The target is a secreted endonuclease from Legionella, or possibly one domain of it.

Target sequence: MKRHLIISLLALIMTACAVKDKQYYQAHPEELQKALMGCPNQSPRYVSCSQLKSIALTFNELASQLQANPQKFGNKILELQQQIAQKKEQLKNNPENKQEIQDALQKKQQELTDRLIMVKLFESPAR

Starting minibinder: MDPKTSLIALLDEIADVIEKGGGNPGTTKQIQKLYEDFIEFLRERLKDREAREKLQNIMMMISPL

This is the structural model for those sequences.
């Protein structure tokens, strides 16, 4: 039944792009690169050049890690997938710190999403 | 022979196995094997000059800023 967890996560990000805010550029590195070309003189309406540079630093660090140590890069993805599943299971137990676990889950999902975007760019001939 | 379709598809299969397993010890070996395949596929992709150039372009994204 649930065959497309990673694909669904990526698709959910794509459908949340009605406003080109920080989350949009986190999900669209090619658009991020284009927007950076206008900095510092011009930025998109809903995101500053400081925010664009912060997102770009994240991708720069991930690309550097992938090139230098693909096993460590892949191990982090596996760790995130396992942590996400564990936190989802913890939430089923109706824990007292439910909000804290939900916040941590969202953070781990964002960390995973950034890496999935890198993998997609890396495997794609994106011409 | 069943060629690898994509890195993303492999990660999606891994995520599905993790979710279905729910801590089942039998799925631990399956997950480990799938991750080993993912890492090997990732390393093979890095041998491709085009793939390495894509990473270089990403790393240069903020250099002129």
């Amino acid at each position: 039944m649930k065959r497309h967890l990673i694909i669904s996560l990526l698709a959910l990000i794509m459908t949340a792009c009605a406003v080109k805010d920080k989350q949009y550029y986190q999900a669209h590195p090619e658009e991020l690169q284009k927007a950076l070309m206008g900095c510092p003189n011009q930025s998109p309406r809903y995101v500053s050049c400081s925010q664009l540079k912060s997102i770009a630093l994240t991708f720069n660090e991930l690309a550097s890690q992938l090139q230098a140590n693909p096993q460590k890069f892949g191990n982090k993805i596996l760790e995130l997938q396992q942590q996400i599943a564990q936190k989802k299971e913890q939430l089923k137990n109706n824990p007292e710190n439910k909000q804290e676990i939900q916040d941590a889950l969202q953070k781990k999902q964002q960390e995973l999403t950034d890496r999935l975007i890198m993998v997609k760019l890396f495997e794609s001939p994106a011409r | 022979m069943d060629p690898k379709t994509s890195l993303i598809a492999l990660l999606d299969e891994i995520a599905d196995v993790i979710e279905k397993g729910g801590g089942n010890p039998g799925t631990t070996k399956q997950i480990q094997k799938l991750y080993e395949d993912f890492i090997e596929f990732l390393r093979e992709r890095l041998k491709d000059r085009e793939a390495r150039e894509k990473l270089q372009n990403i790393m240069m994204m903020i250099s002129p800023l």

All structures and changes in binding described here are computed predictions, not measurements.

## R45V

The binder's R45, in helix 2, lies against target F122 and hydrogen-bonds to its backbone. Is R45V likely to strengthen binding?

No, it is probably neutral, so the starting design remains the baseline. Valine keeps the F122 contact without the hydrogen bond, which suggests that the bond is dispensable.

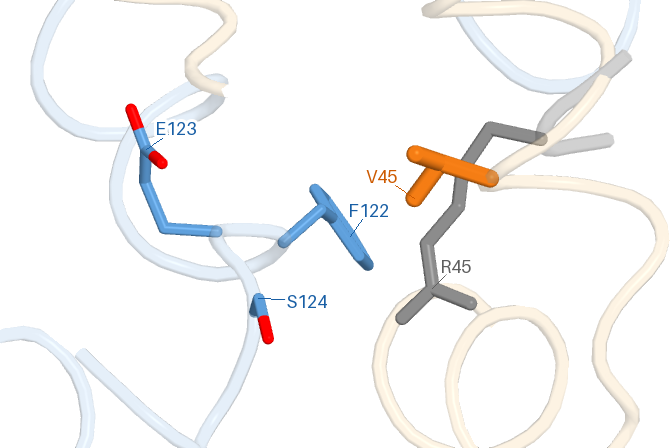
R45V beside target F122, E123 and S124, with the old side chain gray, the new one orange and target residues blue. These views use one predicted model apiece and draw its polar contacts as dashes; a bond that most other predictions lack is treated as absent in the text.

## L55W

In binder helix 3, L55 rests against target A63, L66, Q67 and F122. If we swap in L55W, does the binder hold on any differently?

Not really; predicted binding is much the same. Tryptophan keeps these partners except L66, while binder I58 loses target F59 and A63. The ring seems to fit, but at some cost to nearby packing.

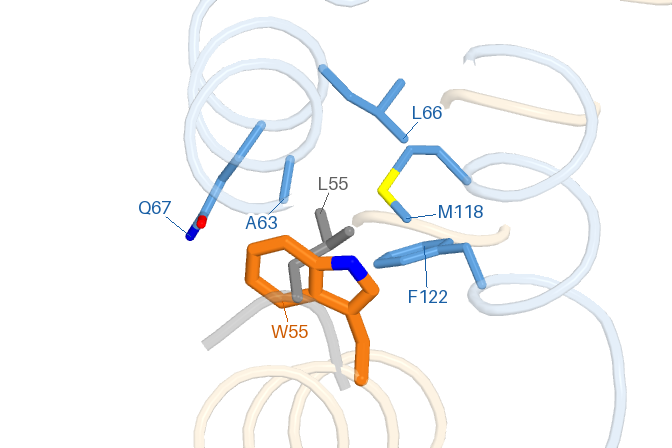
L55W with target A63, L66, Q67 and F122.

## D12Y, L42W and R45Y

Binder D12, in helix 1, touches target H4 and I6 and hydrogen-bonds to the backbone of L5 and I6. In helix 2, L42 meets target L66, P70 and F122, and R45 meets F122. Do D12Y, L42W and R45Y render the binder less effective?

Yes, far less effective in the prediction. Y12 finds no lasting partner, W42 adds target F73 and V119, and Y45 keeps the arginine's contacts. Lost hydrogen bonds at 12 or crowding at 42 could be responsible, but neither is tested alone.

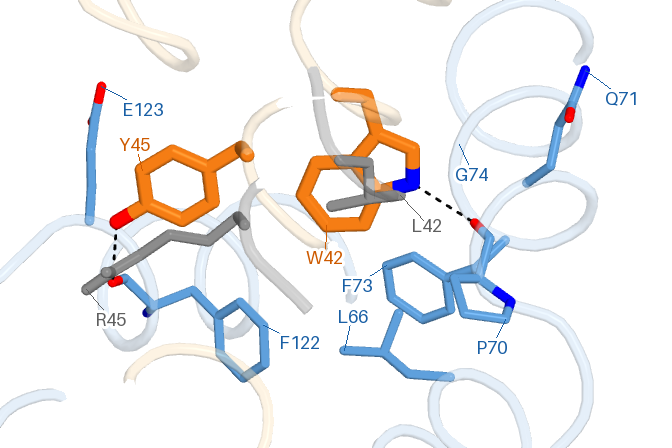
L42W and R45Y near target L66, P70, F73 and F122.

## R43Y

R43, in binder helix 2, leans on target P70 and hydrogen-bonds to Q71. Any binding benefit from R43Y?

Yes, a predicted benefit, and this variant becomes the baseline. Tyrosine keeps P70 and gives up the Q71 bond. Elsewhere, binder S6 gains a hydrogen bond to target E123, and binder F38 loses target I77. Aromatic rings often sit well against proline, which may explain the gain.

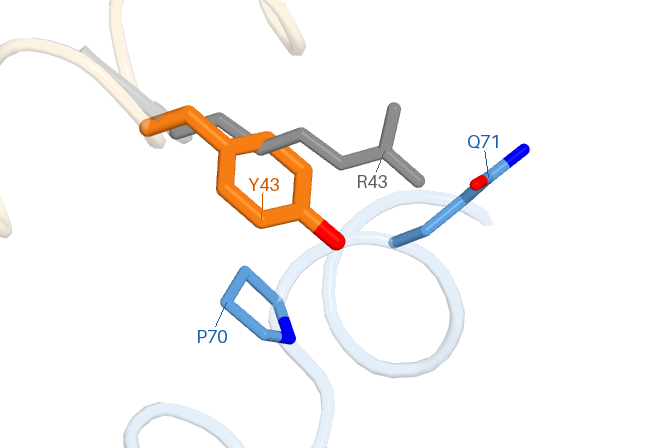
R43Y next to target P70 and Q71.

## P3W, L46I and L55Y

The binder's P3, in its opening loop, only grazes target R3. L46, in helix 2, touches target P70 and F122, and L55 touches A63, L66, Q67 and F122. Is binding lost with P3W, L46I and L55Y?

Yes, predicted binding declines. W3 has no regular partner, I46 adds target L66, and Y55 retains only Q67. Lost hydrophobic packing at 55 is a plausible cause, though the other edits may contribute.

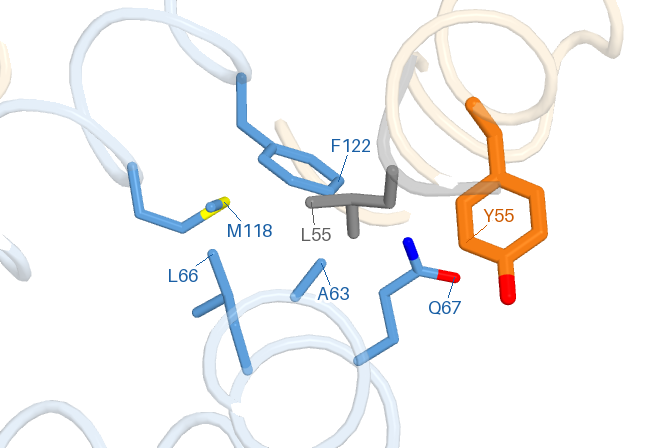
L55Y among target A63, L66, Q67 and F122.

## R45Q

Binder R45 now touches target E123 as well as F122, still bonding to the F122 backbone. Is R45Q a gain-of-affinity substitution?

No, predicted affinity is essentially unchanged. Glutamine keeps only the packing against F122. As with valine, this position appears to manage without a positive charge.

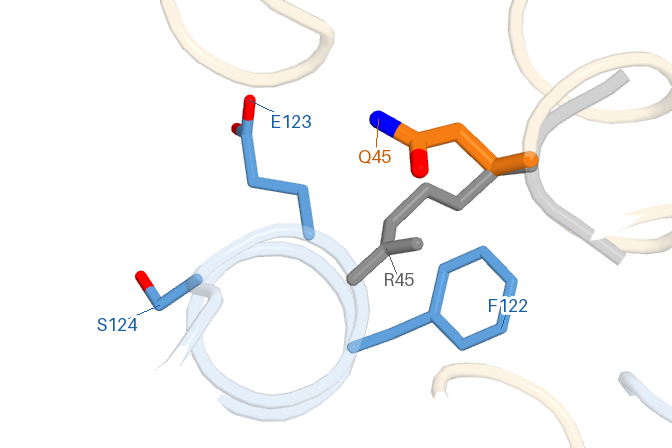
R45Q with target F122, E123 and S124.

## I8T, I39V and L46F

In binder helix 1, I8 contacts target V119 and K120, and its backbone bonds to E123. In helix 2, I39 touches target Q71, and L46 touches P70 and F122. Are I8T, I39V and L46F likely to strengthen binding?

No, together they probably weaken it greatly. T8 hydrogen-bonds to target E123 but loses V119, V39 keeps Q71, and F46 adds L66 and Q67. Polar threonine may suit the hydrophobic surface poorly, or the phenylalanine may crowd it.

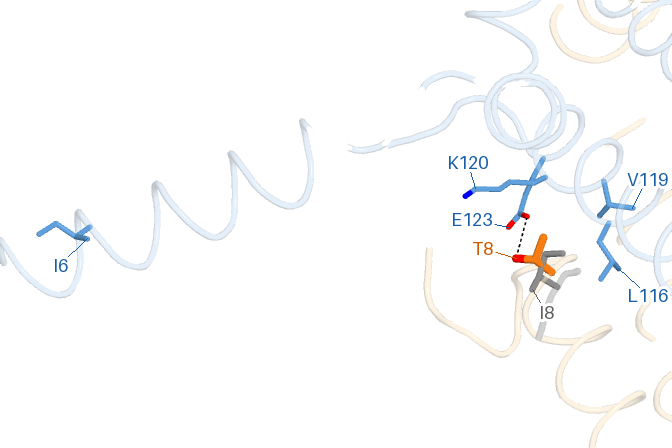
I8T near target L116, V119, K120 and E123.

## L7M, M61L and I62R

Binder L7, in helix 1, touches target V119 and E123. In the binder's tail, M61 meets target L32, Q33 and L36, and I62 meets A56 and L57. If we swap in L7M, M61L and I62R, does the hold change?

Yes, the binder is predicted to hold on better, and all of these edits join the baseline. M7 trades target V119 for F122. L61 exchanges L36 for A56 and F59 and makes a backbone bond to N60, while R62 abandons the isoleucine's contacts for a backbone bond to Q33. The tail may be better seated, but no edit can be credited separately.

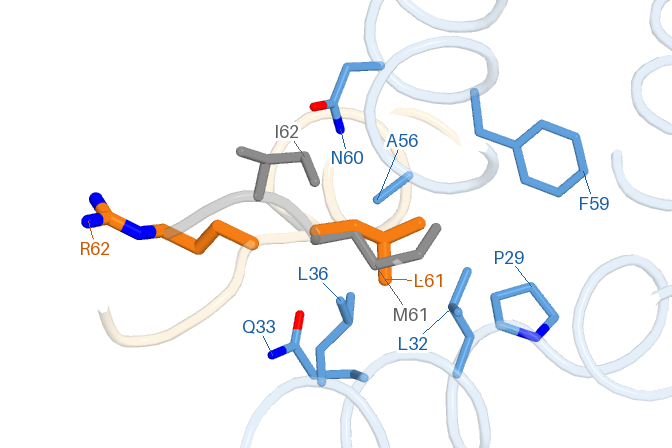
M61L and I62R with target L32, Q33, A56, F59 and N60.

## M7L, R45K and M60N

Binder M7 touches target F122 and E123, as does R45, which also bonds to the F122 and S124 backbone. M60, in helix 3, only brushes target Q33 and N60. Do M7L, R45K and M60N make the binder less effective?

No, it is predicted to be about equally effective. L7 adds target V119, K45 packs without the hydrogen bonds, and binder N60 stays peripheral. Since leucine seems to serve at 7, the previous gain may owe more to the tail edits.

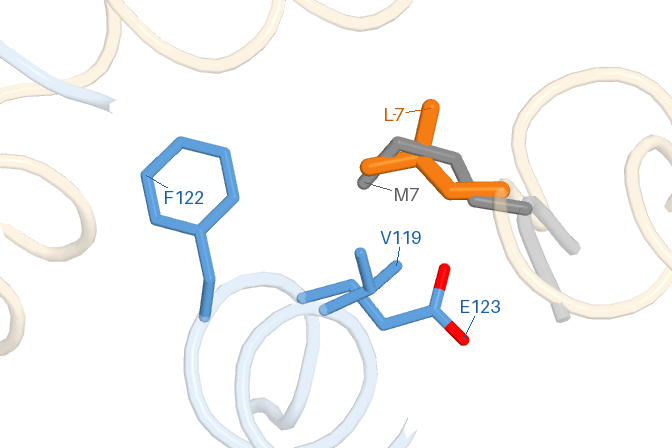
M7L beside target V119, F122 and E123.

## L55I

Binder L55 still sits against target A63, L66, Q67 and F122. Any binding benefit from L55I?

Neither benefit nor harm is predicted. Isoleucine keeps all these partners, so a similar size and hydrophobicity appear sufficient.

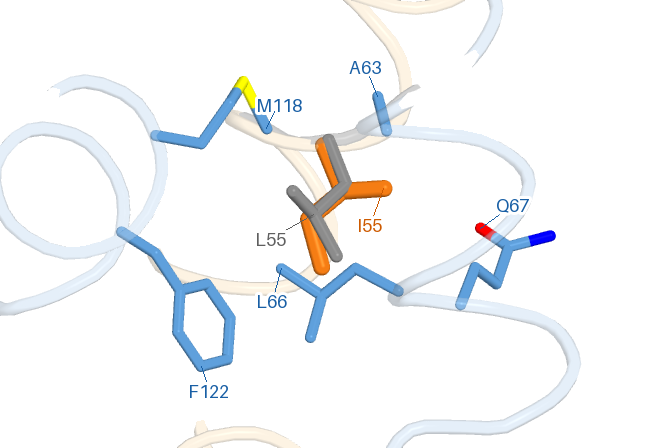
L55I among target A63, L66, Q67 and F122.

## I39Q, A51P and Q56I

Binder I39 now rests on target G74. In helix 3, A51 touches target F122 and Q56 skims Q67. Is binding lost with I39Q, A51P and Q56I?

Yes, predicted binding falls steeply. Q39 shifts to target Q71, P51 keeps F122, and I56 has no stable contact. Binder Y35 also loses its bond to the target's Q71 backbone, and L42 loses F122. Proline may distort helix 3, or glutamine may unsettle helix 2.

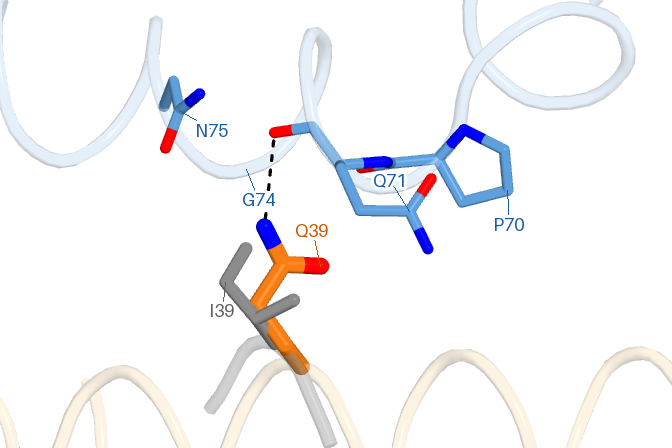
I39Q near target P70, Q71, G74 and N75.

## A15I

A15, in binder helix 1, scarcely reaches target Q81. Is A15I a gain-of-affinity substitution?

No, it reduces predicted affinity. Isoleucine does pack against Q81, while binder M7 moves from target F122 to V119. A stiff, branched hydrophobe may fit badly beside this polar residue, though the contacts give no clear explanation.

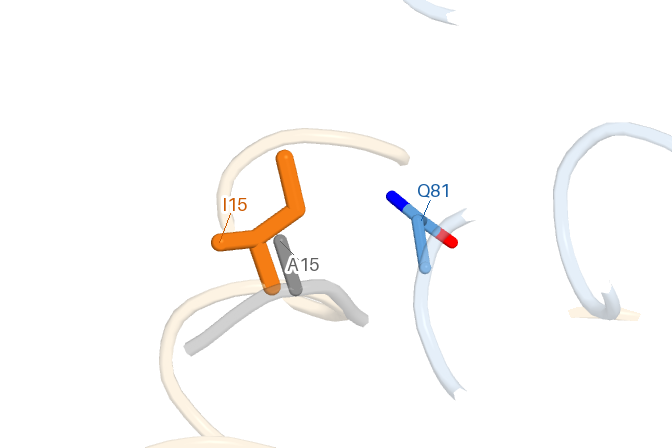
A15I beside target Q81.

## A15E

The baseline still has A15, on the fringe of target Q81. Is A15E likely to strengthen binding?

No, it is probably neutral. Glutamate hardly engages Q81 either. Being flexible and polar, it can presumably turn toward water, so size alone seems not to be isoleucine's problem.

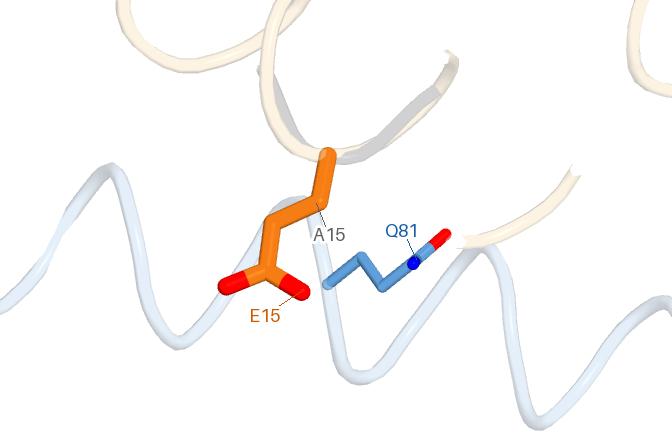
A15E beside target Q81.

## L11H, R45D and P64K

Binder L11, in helix 1, nestles against target I77, L116 and V119, with a backbone bond to Q81. R45 engages target F122, E123 and S124, and P64, in the tail, touches M37. If we swap in L11H, R45D and P64K, does the binder hold on differently?

Yes, its predicted hold is far weaker. H11 gains a side-chain bond to target Q81 and contact with L112, but loses I77 and V119. D45 forms a salt bridge with target R127, and K64 leaves M37. The new polar bonds probably cannot repay the lost hydrophobic packing, although the blame cannot be divided among the edits.

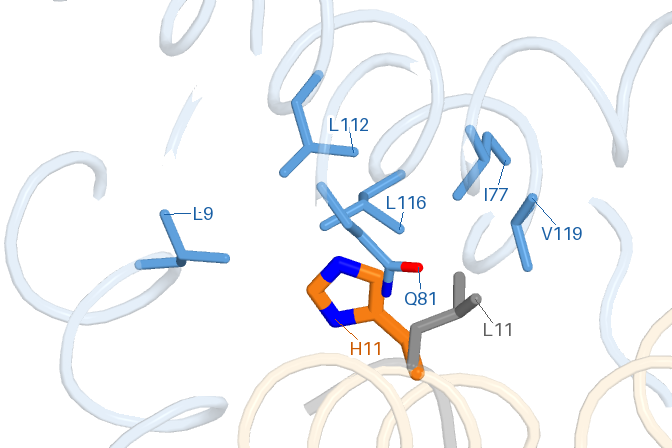
L11H with target I77, Q81, L112, L116 and V119.

## A51T, L61V and L65V

Binder A51 touches target F122. In the tail, L61 contacts target L32, Q33, A56, F59 and N60, and L65 touches P40. Do A51T, L61V and L65V render the binder less effective?

Yes, less effective by prediction. T51 keeps F122, V61 reaches only target L36 and A56, and V65 loses its footing. Binder R45 and K54 also lose their bonds to target S124. Valine may be too short to anchor the tail, or threonine may disturb the region around F122.

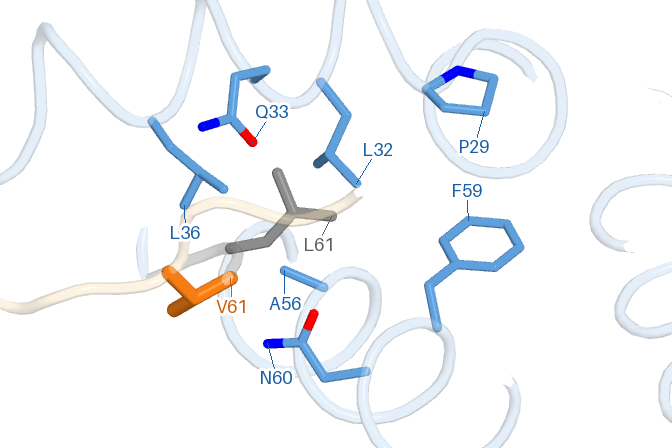
L61V near target L32, L36, A56, F59 and N60.

## K54R

K54, in binder helix 3, hydrogen-bonds to the backbone of target S124 and P125. Any binding benefit from K54R?

None is predicted, and no harm either. Arginine bonds to the backbone of target L121, F122 and S124 and lies along P125 and A126. These bonds may simply replace ones that water would provide.

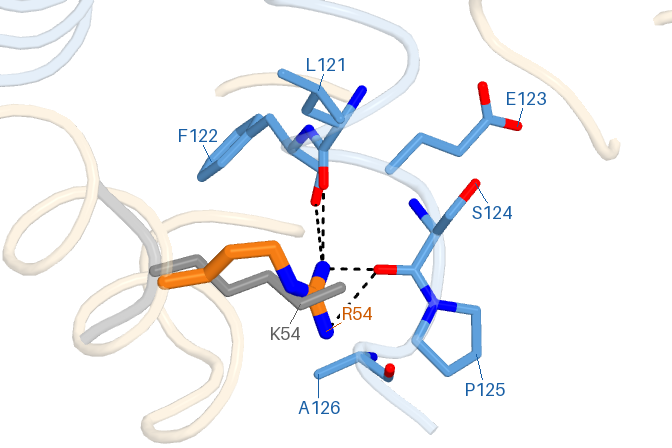
K54R with target L121, F122, S124, P125 and A126.

## S6N, I8L and K54M

Binder S6, just before helix 1, hydrogen-bonds to target E123. I8 touches target L116, V119 and K120, and K54 bonds to S124 and P125. Is binding lost with S6N, I8L and K54M?

No, it is predicted to be preserved. N6 drops the hydrogen bond, L8 keeps the isoleucine's partners and adds E123, and M54 rests against target M118, L121 and F122. The polar bonds seem replaceable when hydrophobic contact is available.

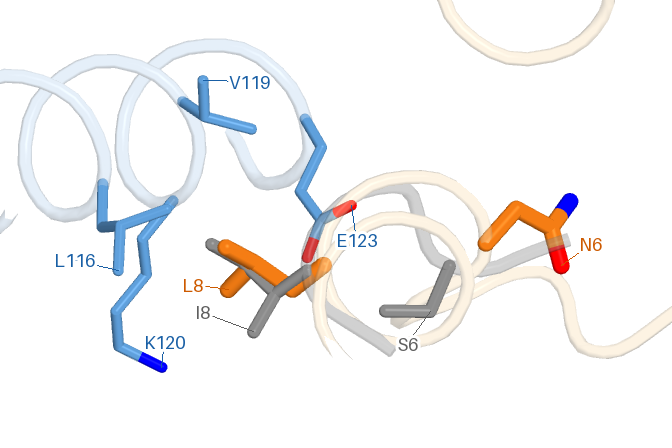
I8L and S6N near target L116, V119, K120 and E123.

## S63R

S63, in the binder's tail, makes only faint contact with target L36 and C39. Is S63R a gain-of-affinity substitution?

No, predicted affinity stays about level. Arginine has no consistent partner and probably points into solvent.

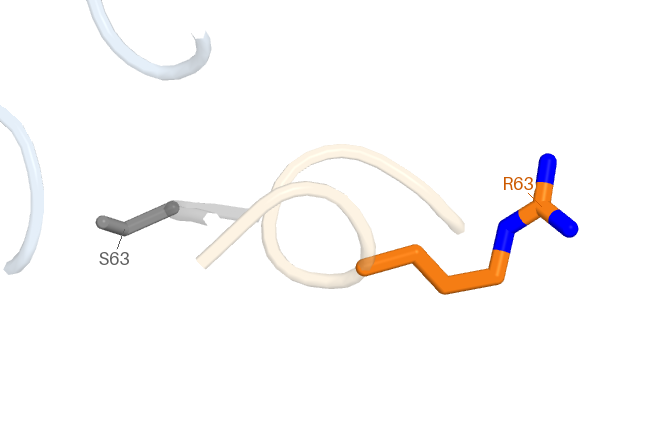
S63R, with the old binder overlaid on the new pose and no target residue near enough to draw.

## E19Q, Y43E and I58Y

Binder E19, in helix 1, forms a salt bridge with target K88, and Y43 lies on P70. I58, in helix 3, contacts target P29, F59, A63, M118 and L121. Are E19Q, Y43E and I58Y likely to strengthen binding?

No, they probably weaken it. Q19 loses the salt bridge, E43 keeps P70 and bonds to Q71, and Y58 loses A63 while bonding to the target's Q26 backbone. Removing the helpful ring at 43 is a likely contributor, but the lost charge pair or added bulk at 58 could matter too.

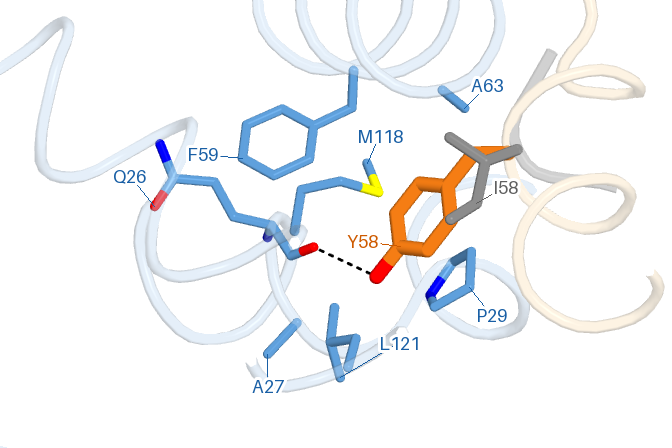
I58Y with target Q26, P29, F59, A63, M118 and L121.

## What the target wants

The best design carries L7M, R43Y, M61L and I62R, and is predicted to bind far better than the starting one.

Final minibinder: MDPKTSMIALLDEIADVIEKGGGNPGTTKQIQKLYEDFIEFLYERLKDREAREKLQNIMMLRSPL

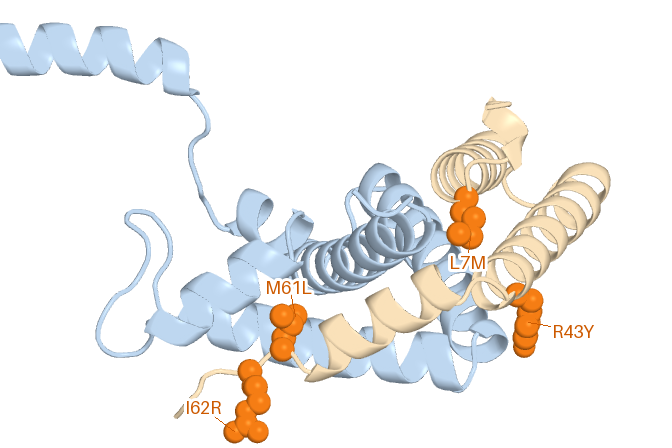
The whole final complex, with the target pale blue, the binder pale orange and side chains that differ from the start as orange spheres.

The predictions favor hydrophobic cover for the target's helices. Binder positions 7, 8 and 11 suit methionine, leucine or isoleucine, facing target I77, L116, V119 and F122. Y35 and F38 cover the stretch from target G74 to L78, though neither is varied. L42, L46 and A51 gather around target F122, joined by leucine or isoleucine at 55, where tryptophan is also tolerated. I58 and L61 extend the interface to target F59 and its neighbors.

Tyrosine at 43, against target P70, is the only edit predicted to help on its own. Leucine at 61 and arginine at 62 are favored as part of a combination. Positions 45, 54 and 63 are more forgiving, and extra hydrogen bonds from 54 bring no predicted reward.

The predictions argue against isoleucine at 15. More tentatively, since these edits come in groups, they disfavor polar residues at 8, 11 and 39, large rings at 42, 46 and 58, tyrosine at 55, proline or threonine at 51, shorter side chains at 61 and 65, and loss of the salt bridge between binder E19 and target K88.